# Side-chain replacements in a minibinder against a DUF4440 protein

The target was a DUF4440 domain-containing protein from Pseudomonadota.

Target sequence: MEDSRVWAFEESLWTADADHYREAIDAECLMVVPTAPYVLGGAEAIDAVIHTPRWTKVEMSDRRVTRPQEGLIVVAYHVTASRADAGEYTAWCTSTYRRVEHEVWTVVQHQQTPPIALGE

Starting minibinder sequence: GELTEEERRILAQIRQLESQMRWLFTDGLRLIEGMAKKVVENGGKDPEEVARPERAFEQYLEQKRLYERILERLERRYERARRRR

Predicted complex (target, then binder):
């Protein structure tokens, strides 16, 4: 999967609906999100999309892609996402994709780390 | 007068934290409400399934209290810096 298609697929995880997630999310997927319950399995991630608004604007920067072995893609990036009435969300993110069949890829890992708020 | 460099830095930290809190405590609550709705739809007969949204809500409140304490500290630091002008 070429880099431009990788980034289009990654963007779809922010903007697309639950039907897309049912196709994109691997049965063995684990996600870590910055709010409780913190760790989601694939089915829970699909349910989360059903119950939360989708992002309407998504910008990804500081993008990196590695291919540690055939059929495995790892991405990292900074996201800035917004919705018309919700304000701006930012995070440092990773995702891992595996090829399950010729030209068919699924997400097996995703993590969001919002910027650390500095105290003292 | 203009903001000092210290005041600008603290205000930027406050704005960043407020932005995070807006998302975390709005979408976080929606996620927990969705988990609870799923329990009702499934009949609420599995004690572990029922417990999961309850535990998530306790975690949500803990996280919210922590962020509120950090914000309060930053606001007091900003006020002290402003008074030194």
């Amino acid at each position: 999967m070429e880099d431009s298609r990788v980034w289009a697929f990654e963007e779809s995880l922010w903007t697309a609906d639950a039907d897309h997630y049912r196709e994109a999310i691997d049965a063995e997927c684990l996600m870590v999100v910055p709010t409780a319950p913190y760790v989601l399995g694939g089915a829970e991630a699909i349910d989360a999309v059903i119950h939360t608004p989708r992002w309407t604007k998504v910008e990804m920067s500081d993008r990196r892609v590695t291919r540690p072995q055939e059929g495995l893609i790892v991405v990292a990036y900074h996201v800035t996402a917004s919705r018309a009435d919700a304000g701006e969300y930012t995070a440092w993110c990773t995702s891992t994709y595996r090829r399950v069949e010729h030209e068919v890829w699924t997400v097996v890992q995703h993590q969001q780390t919002p910027p650390i708020a500095l105290g003292e | 007068g203009e903001l000092t460099e210290e005041e600008r830095r603290i205000l930027a930290q406050i704005r960043q934290l407020e932005s995070q809190m807006r998302w975390l405590f709005t979408d976080g609550l929606r996620l927990i409400e969705g988990m609870a709705k799923k329990v009702v739809e499934n009949g609420g007969k599995d004690p572990e399934e029922v417990a999961r949204p309850e535990r998530a809500f306790e975690q949500y409140l803990e996280q919210k209290r922590l962020y509120e304490r950090i914000l309060e500290r930053l606001e007091r630091r900003y006020e002290r810096a402003r008074r030194r002008r």

All structures and binding effects here were computed, and would take experiments to confirm.

## The binding face of helix 1

Given Q13→F/D27→V/A56→Y, the first variant was expected to fall far short of the starting binder. In helix 1, D27 had formed a salt bridge with target R83 and Q13 had grazed target L118, while A56 in helix 2 had rested against target P37. The variant could not be placed reliably on the target. Valine cannot pair with arginine, and tyrosine may not fit in an alanine's space, but neither explanation was tested alone.

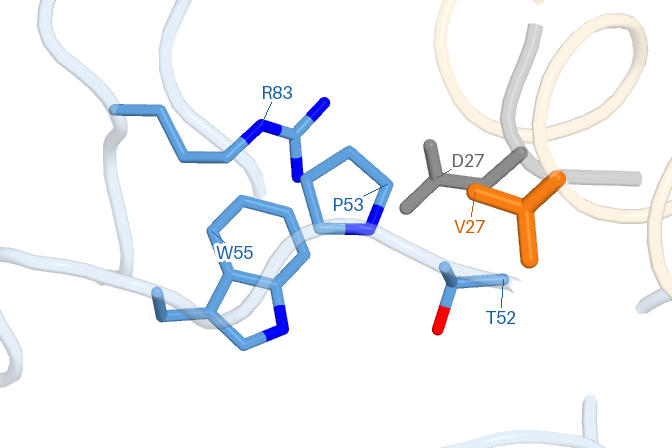
Binder D27→V beside target T52, P53, W55 and R83, with the old side chain gray, the new one orange and target residues blue. Only one of the repeated predictions is pictured each time, with dashes for its possible hydrogen bonds; the text goes by what most predictions agree on, which may be fewer bonds.

With Q16→H/W23→Y/L74→K, predicted binding came out far weaker than for the parent sequence, still the starting design. Binder W23, in helix 1, had lain against target W55 and Y89, whereas Q16 and the helix 2 residue L74 had only skimmed the target's C-terminal tail. No dependable complex emerged to show which replacement was responsible.

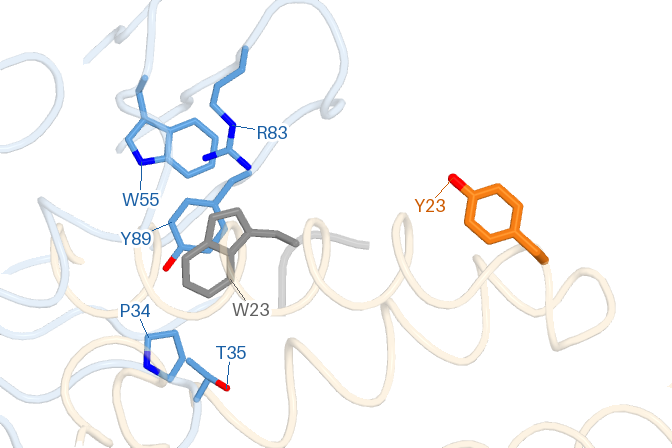
Binder W23→Y, overlaid on the parent's pose, near target W55, R83 and Y89.

In silico, S19→N/W23→Y raised affinity, and this variant became the parent sequence. Binder Y23 kept the aromatic contacts with target W55 and Y89, and also hydrogen-bonded to the backbone of target A86 and G87. A turn away, N19 leaned on target G87, giving up serine's backbone hydrogen bond with target E88. A ring tipped with a hydroxyl plausibly suited this aromatic patch edged by exposed backbone, although the two replacements shared the credit. Tyrosine alone was therefore unlikely to explain the previous loss.

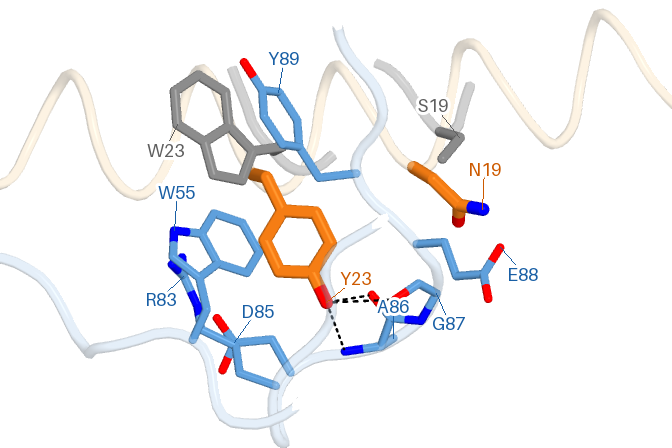
Binder W23→Y and S19→N with target W55, A86, G87, E88 and Y89.

For E6→R/R30→L/L31→I, all in helix 1, the computed verdict was improved binding, and all three were carried forward. Binder R30 had touched target H51 and P53 but sat near the like charge of target R83. The neutral L30 settled against target T52, and I31 kept target A48 while trading P37 for T52. R6 found no lasting partner. Relief of charge repulsion was a reasonable explanation, perhaps helped by the new packing.

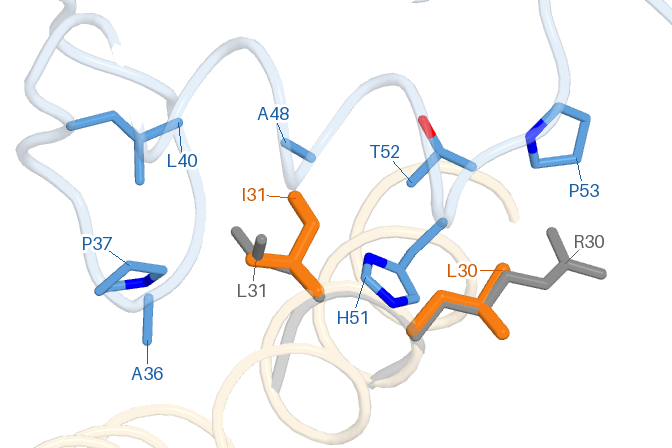
Binder R30→L and L31→I with target P37, A48, H51, T52 and P53.

Carrying Y23→W/L30→K, the binder formed a weaker modelled interaction than the parent sequence did. W23 covered much the same surface as tyrosine but lacked its hydrogen bonds, which in this parent reached the backbone of target R83 and G87. K30 only brushed target H51, T52 and P53. Lost hydrogen bonds and the return of a positive charge at binder position 30 may both have contributed.

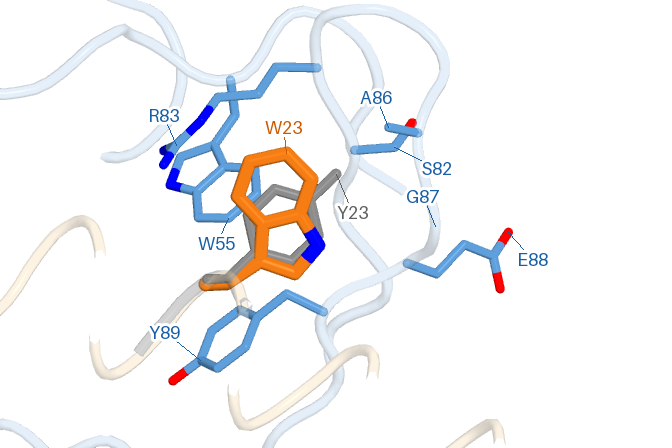
Binder Y23→W among target W55, R83, G87 and Y89.

## The target's tail and the patch around target P34 and Y89

Computationally, the binder carrying R73→L/L74→K/R84→A in helix 2 bound more favorably than the parent sequence and took its place. L74 had hovered at the edge of the target's tail, whereas K74 donated a hydrogen bond to the backbone of target A117. Elsewhere, binder Q20 gained a hydrogen bond to target T90, and binder F25 met target T35. Positions 73 and 84 made no persistent contact before or after, so the lysine was the likeliest contributor, though it was not isolated.

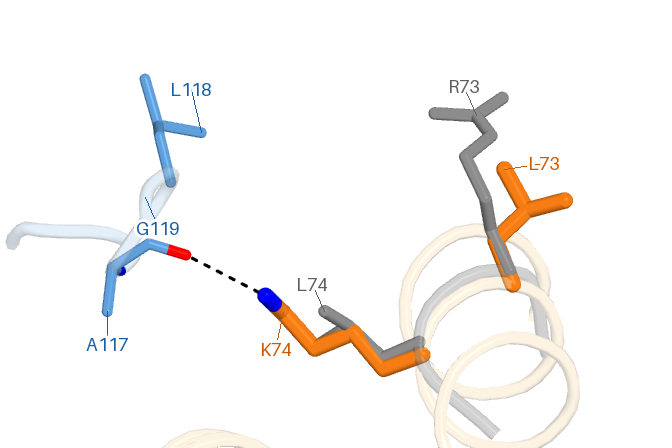
Binder L74→K and R73→L with target A117, L118 and G119.

Given Q13→H/Q20→M/Y60→R, the variant was expected to bind far less well than the parent sequence. In helix 1, Q20 had lain on target Y89 and hydrogen-bonded to target T90, and Q13 had touched target A117. Y60, in helix 2, had scarcely reached target A36. Methionine would forfeit glutamine's hydrogen bonds, but without a trustworthy model of the complex the cause remained open.

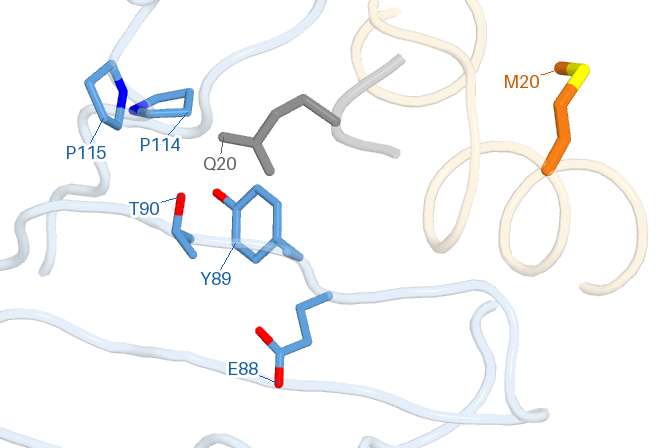
Binder Q20→M, superimposed on the parent's pose, near target Y89, T90 and P114.

With L24→V/Y60→H/R77→Q, predicted binding came out about equal to that of the parent sequence, which was retained. In helix 1, the shorter V24 held on to target P34 and T35 and added a backbone hydrogen bond to the latter, but no longer reached target Y89 or P114. Binder Q20 also lost its bonds to target T90. In helix 2, Q77 exchanged a salt bridge with target E120 for a hydrogen bond to the backbone of target L118, and H60 stayed peripheral. Gains and losses apparently balanced.

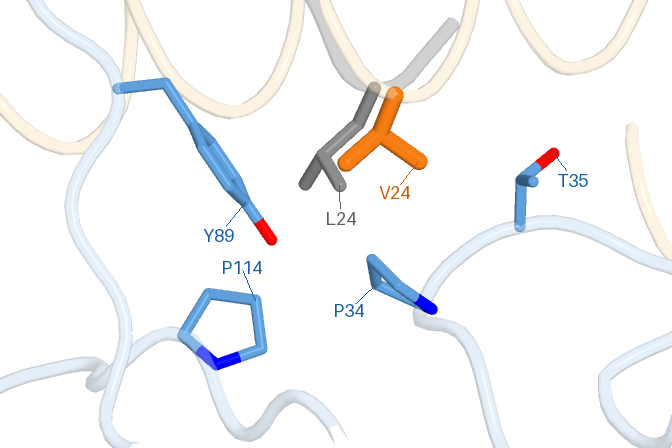
Binder L24→V with target P34, T35, Y89 and P114.

In silico, R22→E/Y23→Q/L30→V lowered affinity sharply. E22 lost the hydrogen bond that arginine had made to the backbone of target A86. Q23 still touched target W55 and Y89 and hydrogen-bonded to target R83, but abandoned tyrosine's contacts with target A86, G87 and E88. V30 lay against target H51 and T52, while binder I31 slipped off that threonine. A looser hold of helix 1 on the target loop around G87 was a plausible cause.

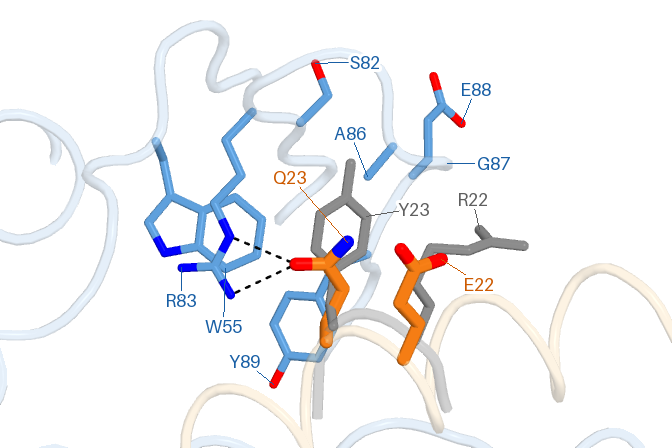
Binder Y23→Q and R22→E with target W55, R83, A86 and Y89.

For L24→A/M35→Q, the computed verdict was much worse binding. Where L24 had spanned target P34, T35, Y89 and P114, alanine retained only T35. Farther along helix 1, M35 had rested on target P37, which the polar Q35 hardly reached. Both replacements withdrew nonpolar surface from target prolines, and either could have been costly.

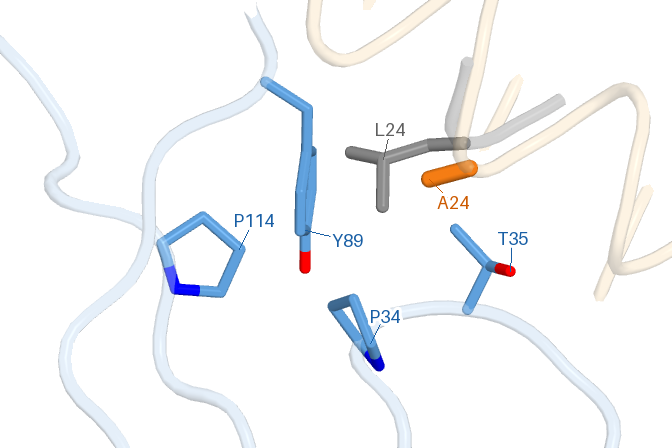
Binder L24→A facing target P34, T35, Y89 and P114.

Carrying Q20→L/L24→V/Y60→H, the binder formed a stronger modelled interaction and became the parent sequence. L20 surrendered the hydrogen bonds to target T90 and nestled among target Y89, P114 and I116. V24 lay on target P34 and T35, and H60 remained marginal. Binder Y23 shifted from target R83 and A86 toward P34, and binder N19 bonded to the backbone of target E88.

Since L24→V/Y60→H had brought no gain alongside R77→Q, the comparison pointed to L20. Its branched side chain probably fitted this nonpolar patch. Hydrophobicity alone was no guarantee, given how poorly the methionine variant had fared with different companions.

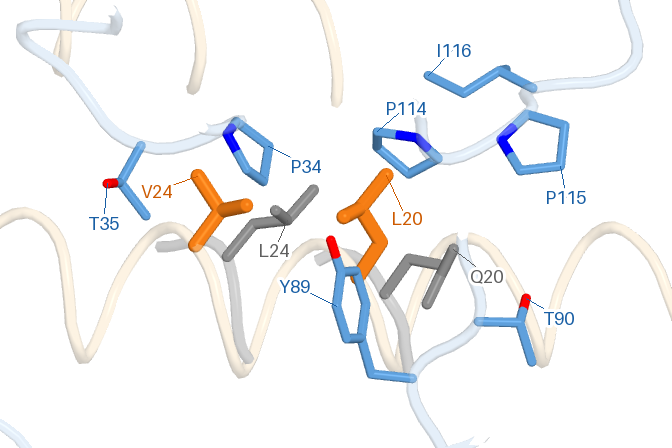
Binder Q20→L and L24→V with target P34, T35, Y89, P114 and I116.

## Charged positions on both helices

Computationally, the binder carrying Y23→R/D27→K/R52→P bound far less favorably than the parent sequence, and no convincing placement was found. The replacements removed the ring facing target W55 and Y89 and put a positive charge where D27 had paired with target R83. In helix 2, R52 had touched target P37, hydrogen-bonded to the backbone of target V39 and formed a salt bridge with target E44. Proline could supply neither polar interaction and might also distort the helix.

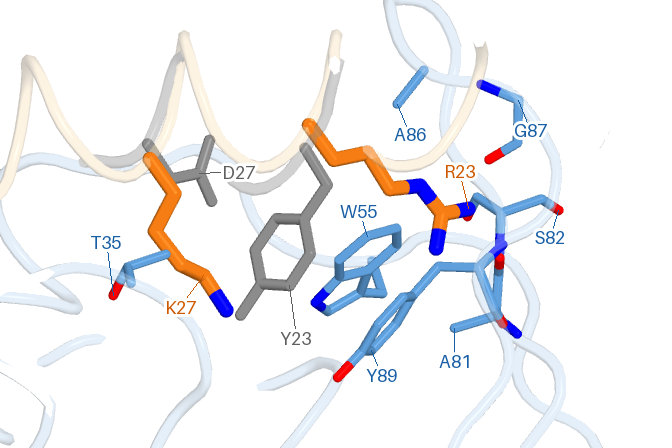
Binder Y23→R and D27→K, overlaid on the parent's pose, near target T35, W55 and Y89.

Given R52→D/H60→S/R77→H, the variant was expected to fall well short of the parent sequence. Its position on the target was uncertain, leaving only the old contacts as a guide. Binder H60 had merely skirted target A36, and R77 had leaned on target E120. D52 was the main suspect, because it would confront target E44 with a like charge in place of a salt bridge.

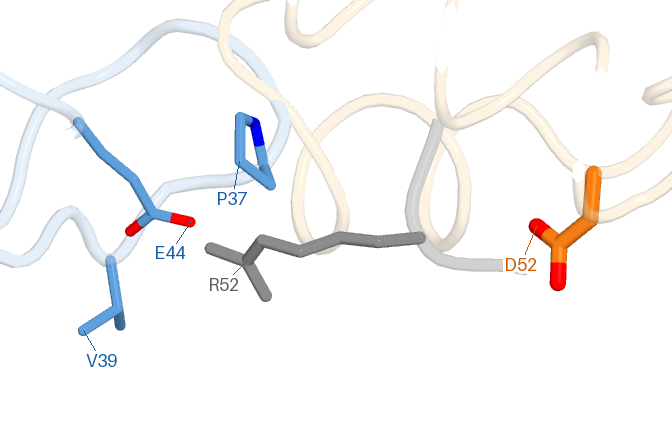
Binder R52→D, superimposed on the parent's pose, with target P37, V39 and E44.

With R69→A/E72→A/R77→Q in helix 2, predicted binding came out level with the parent sequence, which stayed in place. Positions 69 and 72 did not engage the target in either form. Q77 preserved the contact with target E120 and bonded to the backbone of target L118, while binder I70 met target I116 and L118. These extra contacts with the tail brought no evident benefit.

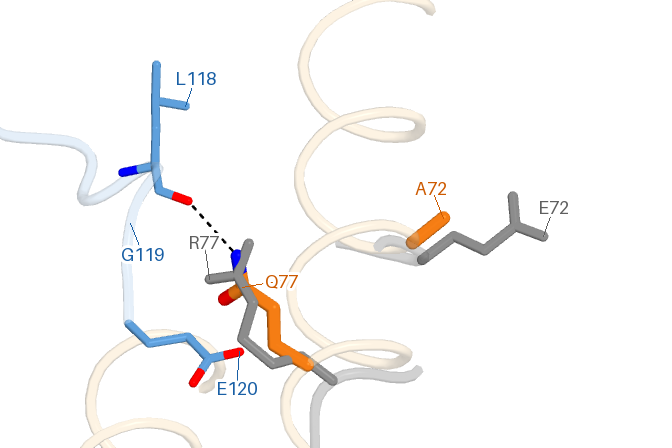
Binder R77→Q and E72→A with target L118, G119 and E120.

In silico, K37→E/G44→F/R77→Q left affinity essentially unaltered, and the variant was not adopted. E37, in helix 1, gained a hydrogen bond to target H51 where lysine had had no partner. F44, in the binder's connecting loop, stayed clear of the target, as glycine had. Q77 again bonded to the backbone of target L118. Exposed hydrogen bonds compete with water, which may be why these added so little.

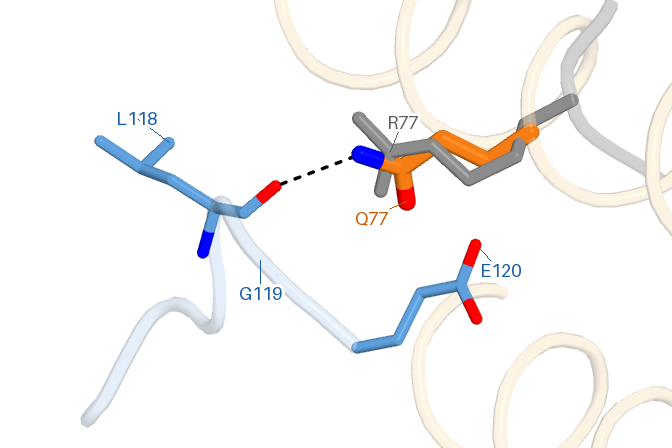
Binder R77→Q beside target L118, G119 and E120.

## Polar contacts near target T90 and Y38

For Q16→Y/V24→A/R76→A, the computed verdict was worse binding. In helix 1, Q16 had hydrogen-bonded to target T90, while Y16 bonded to that residue's backbone and spread onto target P114 and P115. However, A24 nearly lost touch with target P34 and T35, and binder Y23 left them too. Position 76, in helix 2, had no steady contact either way. Both variants with A24 had now lost ground, suggesting that alanine was too small there.

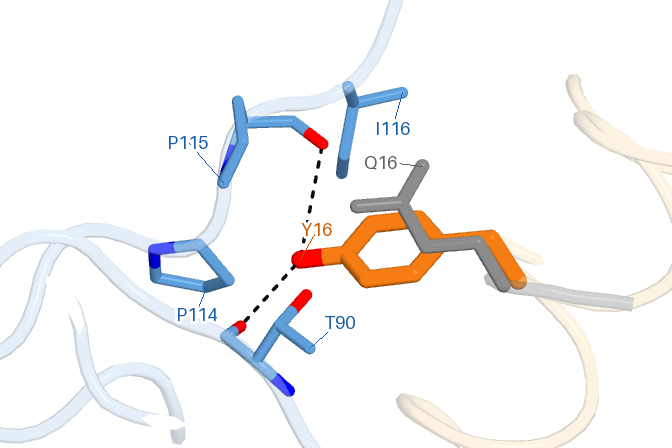
Binder Q16→Y with target T90, P114, P115 and I116.

Carrying R6→E/L30→E/Q63→E, the binder formed a weaker modelled interaction than the parent sequence did. In this parent R6 had made a salt bridge with target E120, which E6 lost. E30 touched target H51 instead of leucine's partner, T52. In helix 2, E63 kept a hydrogen bond to target Y38 and added one to target T35, but lost the bond to the backbone of target P34, whose carbonyl needs a donor such as glutamine. The three effects could not be separated.

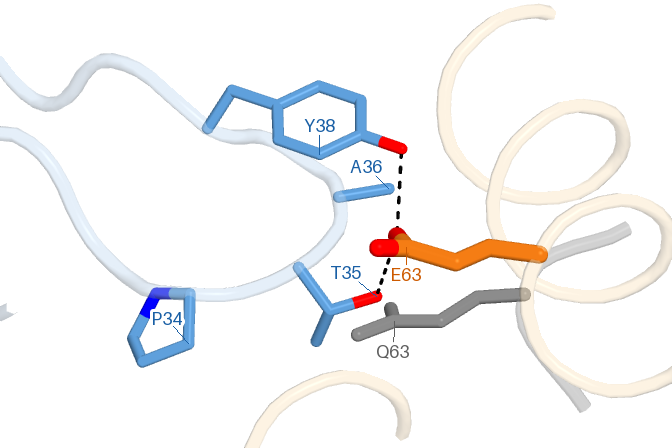
Binder Q63→E with target P34, T35, A36 and Y38.

## The whole interface

The best design combined E6→R/S19→N/Q20→L/W23→Y/L24→V/R30→L/L31→I/Y60→H/R73→L/L74→K/R84→A and was predicted to bind far better than the starting minibinder.

Final sequence: GELTERERRILAQIRQLENLMRYVFTDGLLIIEGMAKKVVENGGKDPEEVARPERAFEQHLEQKRLYERILELKERRYERARRAR

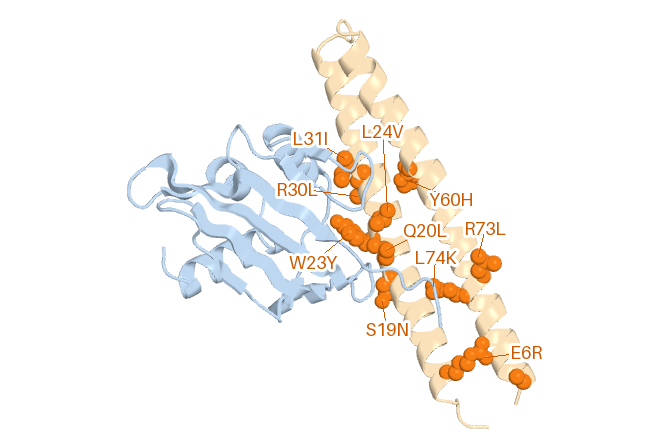
The final complex, with the target pale blue, the binder pale orange and side chains that differ from the start as orange spheres.

The predictions favored a largely nonpolar center on binder helix 1: leucine at 20 against target Y89, P114 and I116, tyrosine at 23 against target W55 and Y89, and valine or leucine at 24 against target P34 and T35. Binder L30, I31 and M35 extended that surface across target T52, A48 and P37.

Around this center, the favored design matched charges, pairing binder D27 with target R83, and binder R6, K38 and R52 with target E120, D47 and E44, respectively. Binder N19, Q63 and K74 offered hydrogen bonds to the target's backbone.

The predictions argued against alanine at binder position 24, a charge of either sign at 30, and loss of the ring at 23 or the salt bridges at 27 and 52. Extra hydrogen bonds from positions 37 and 77 earned no clear gain. Because the replacements came in groups, each of these preferences remained an inference, firmest where several variants agreed.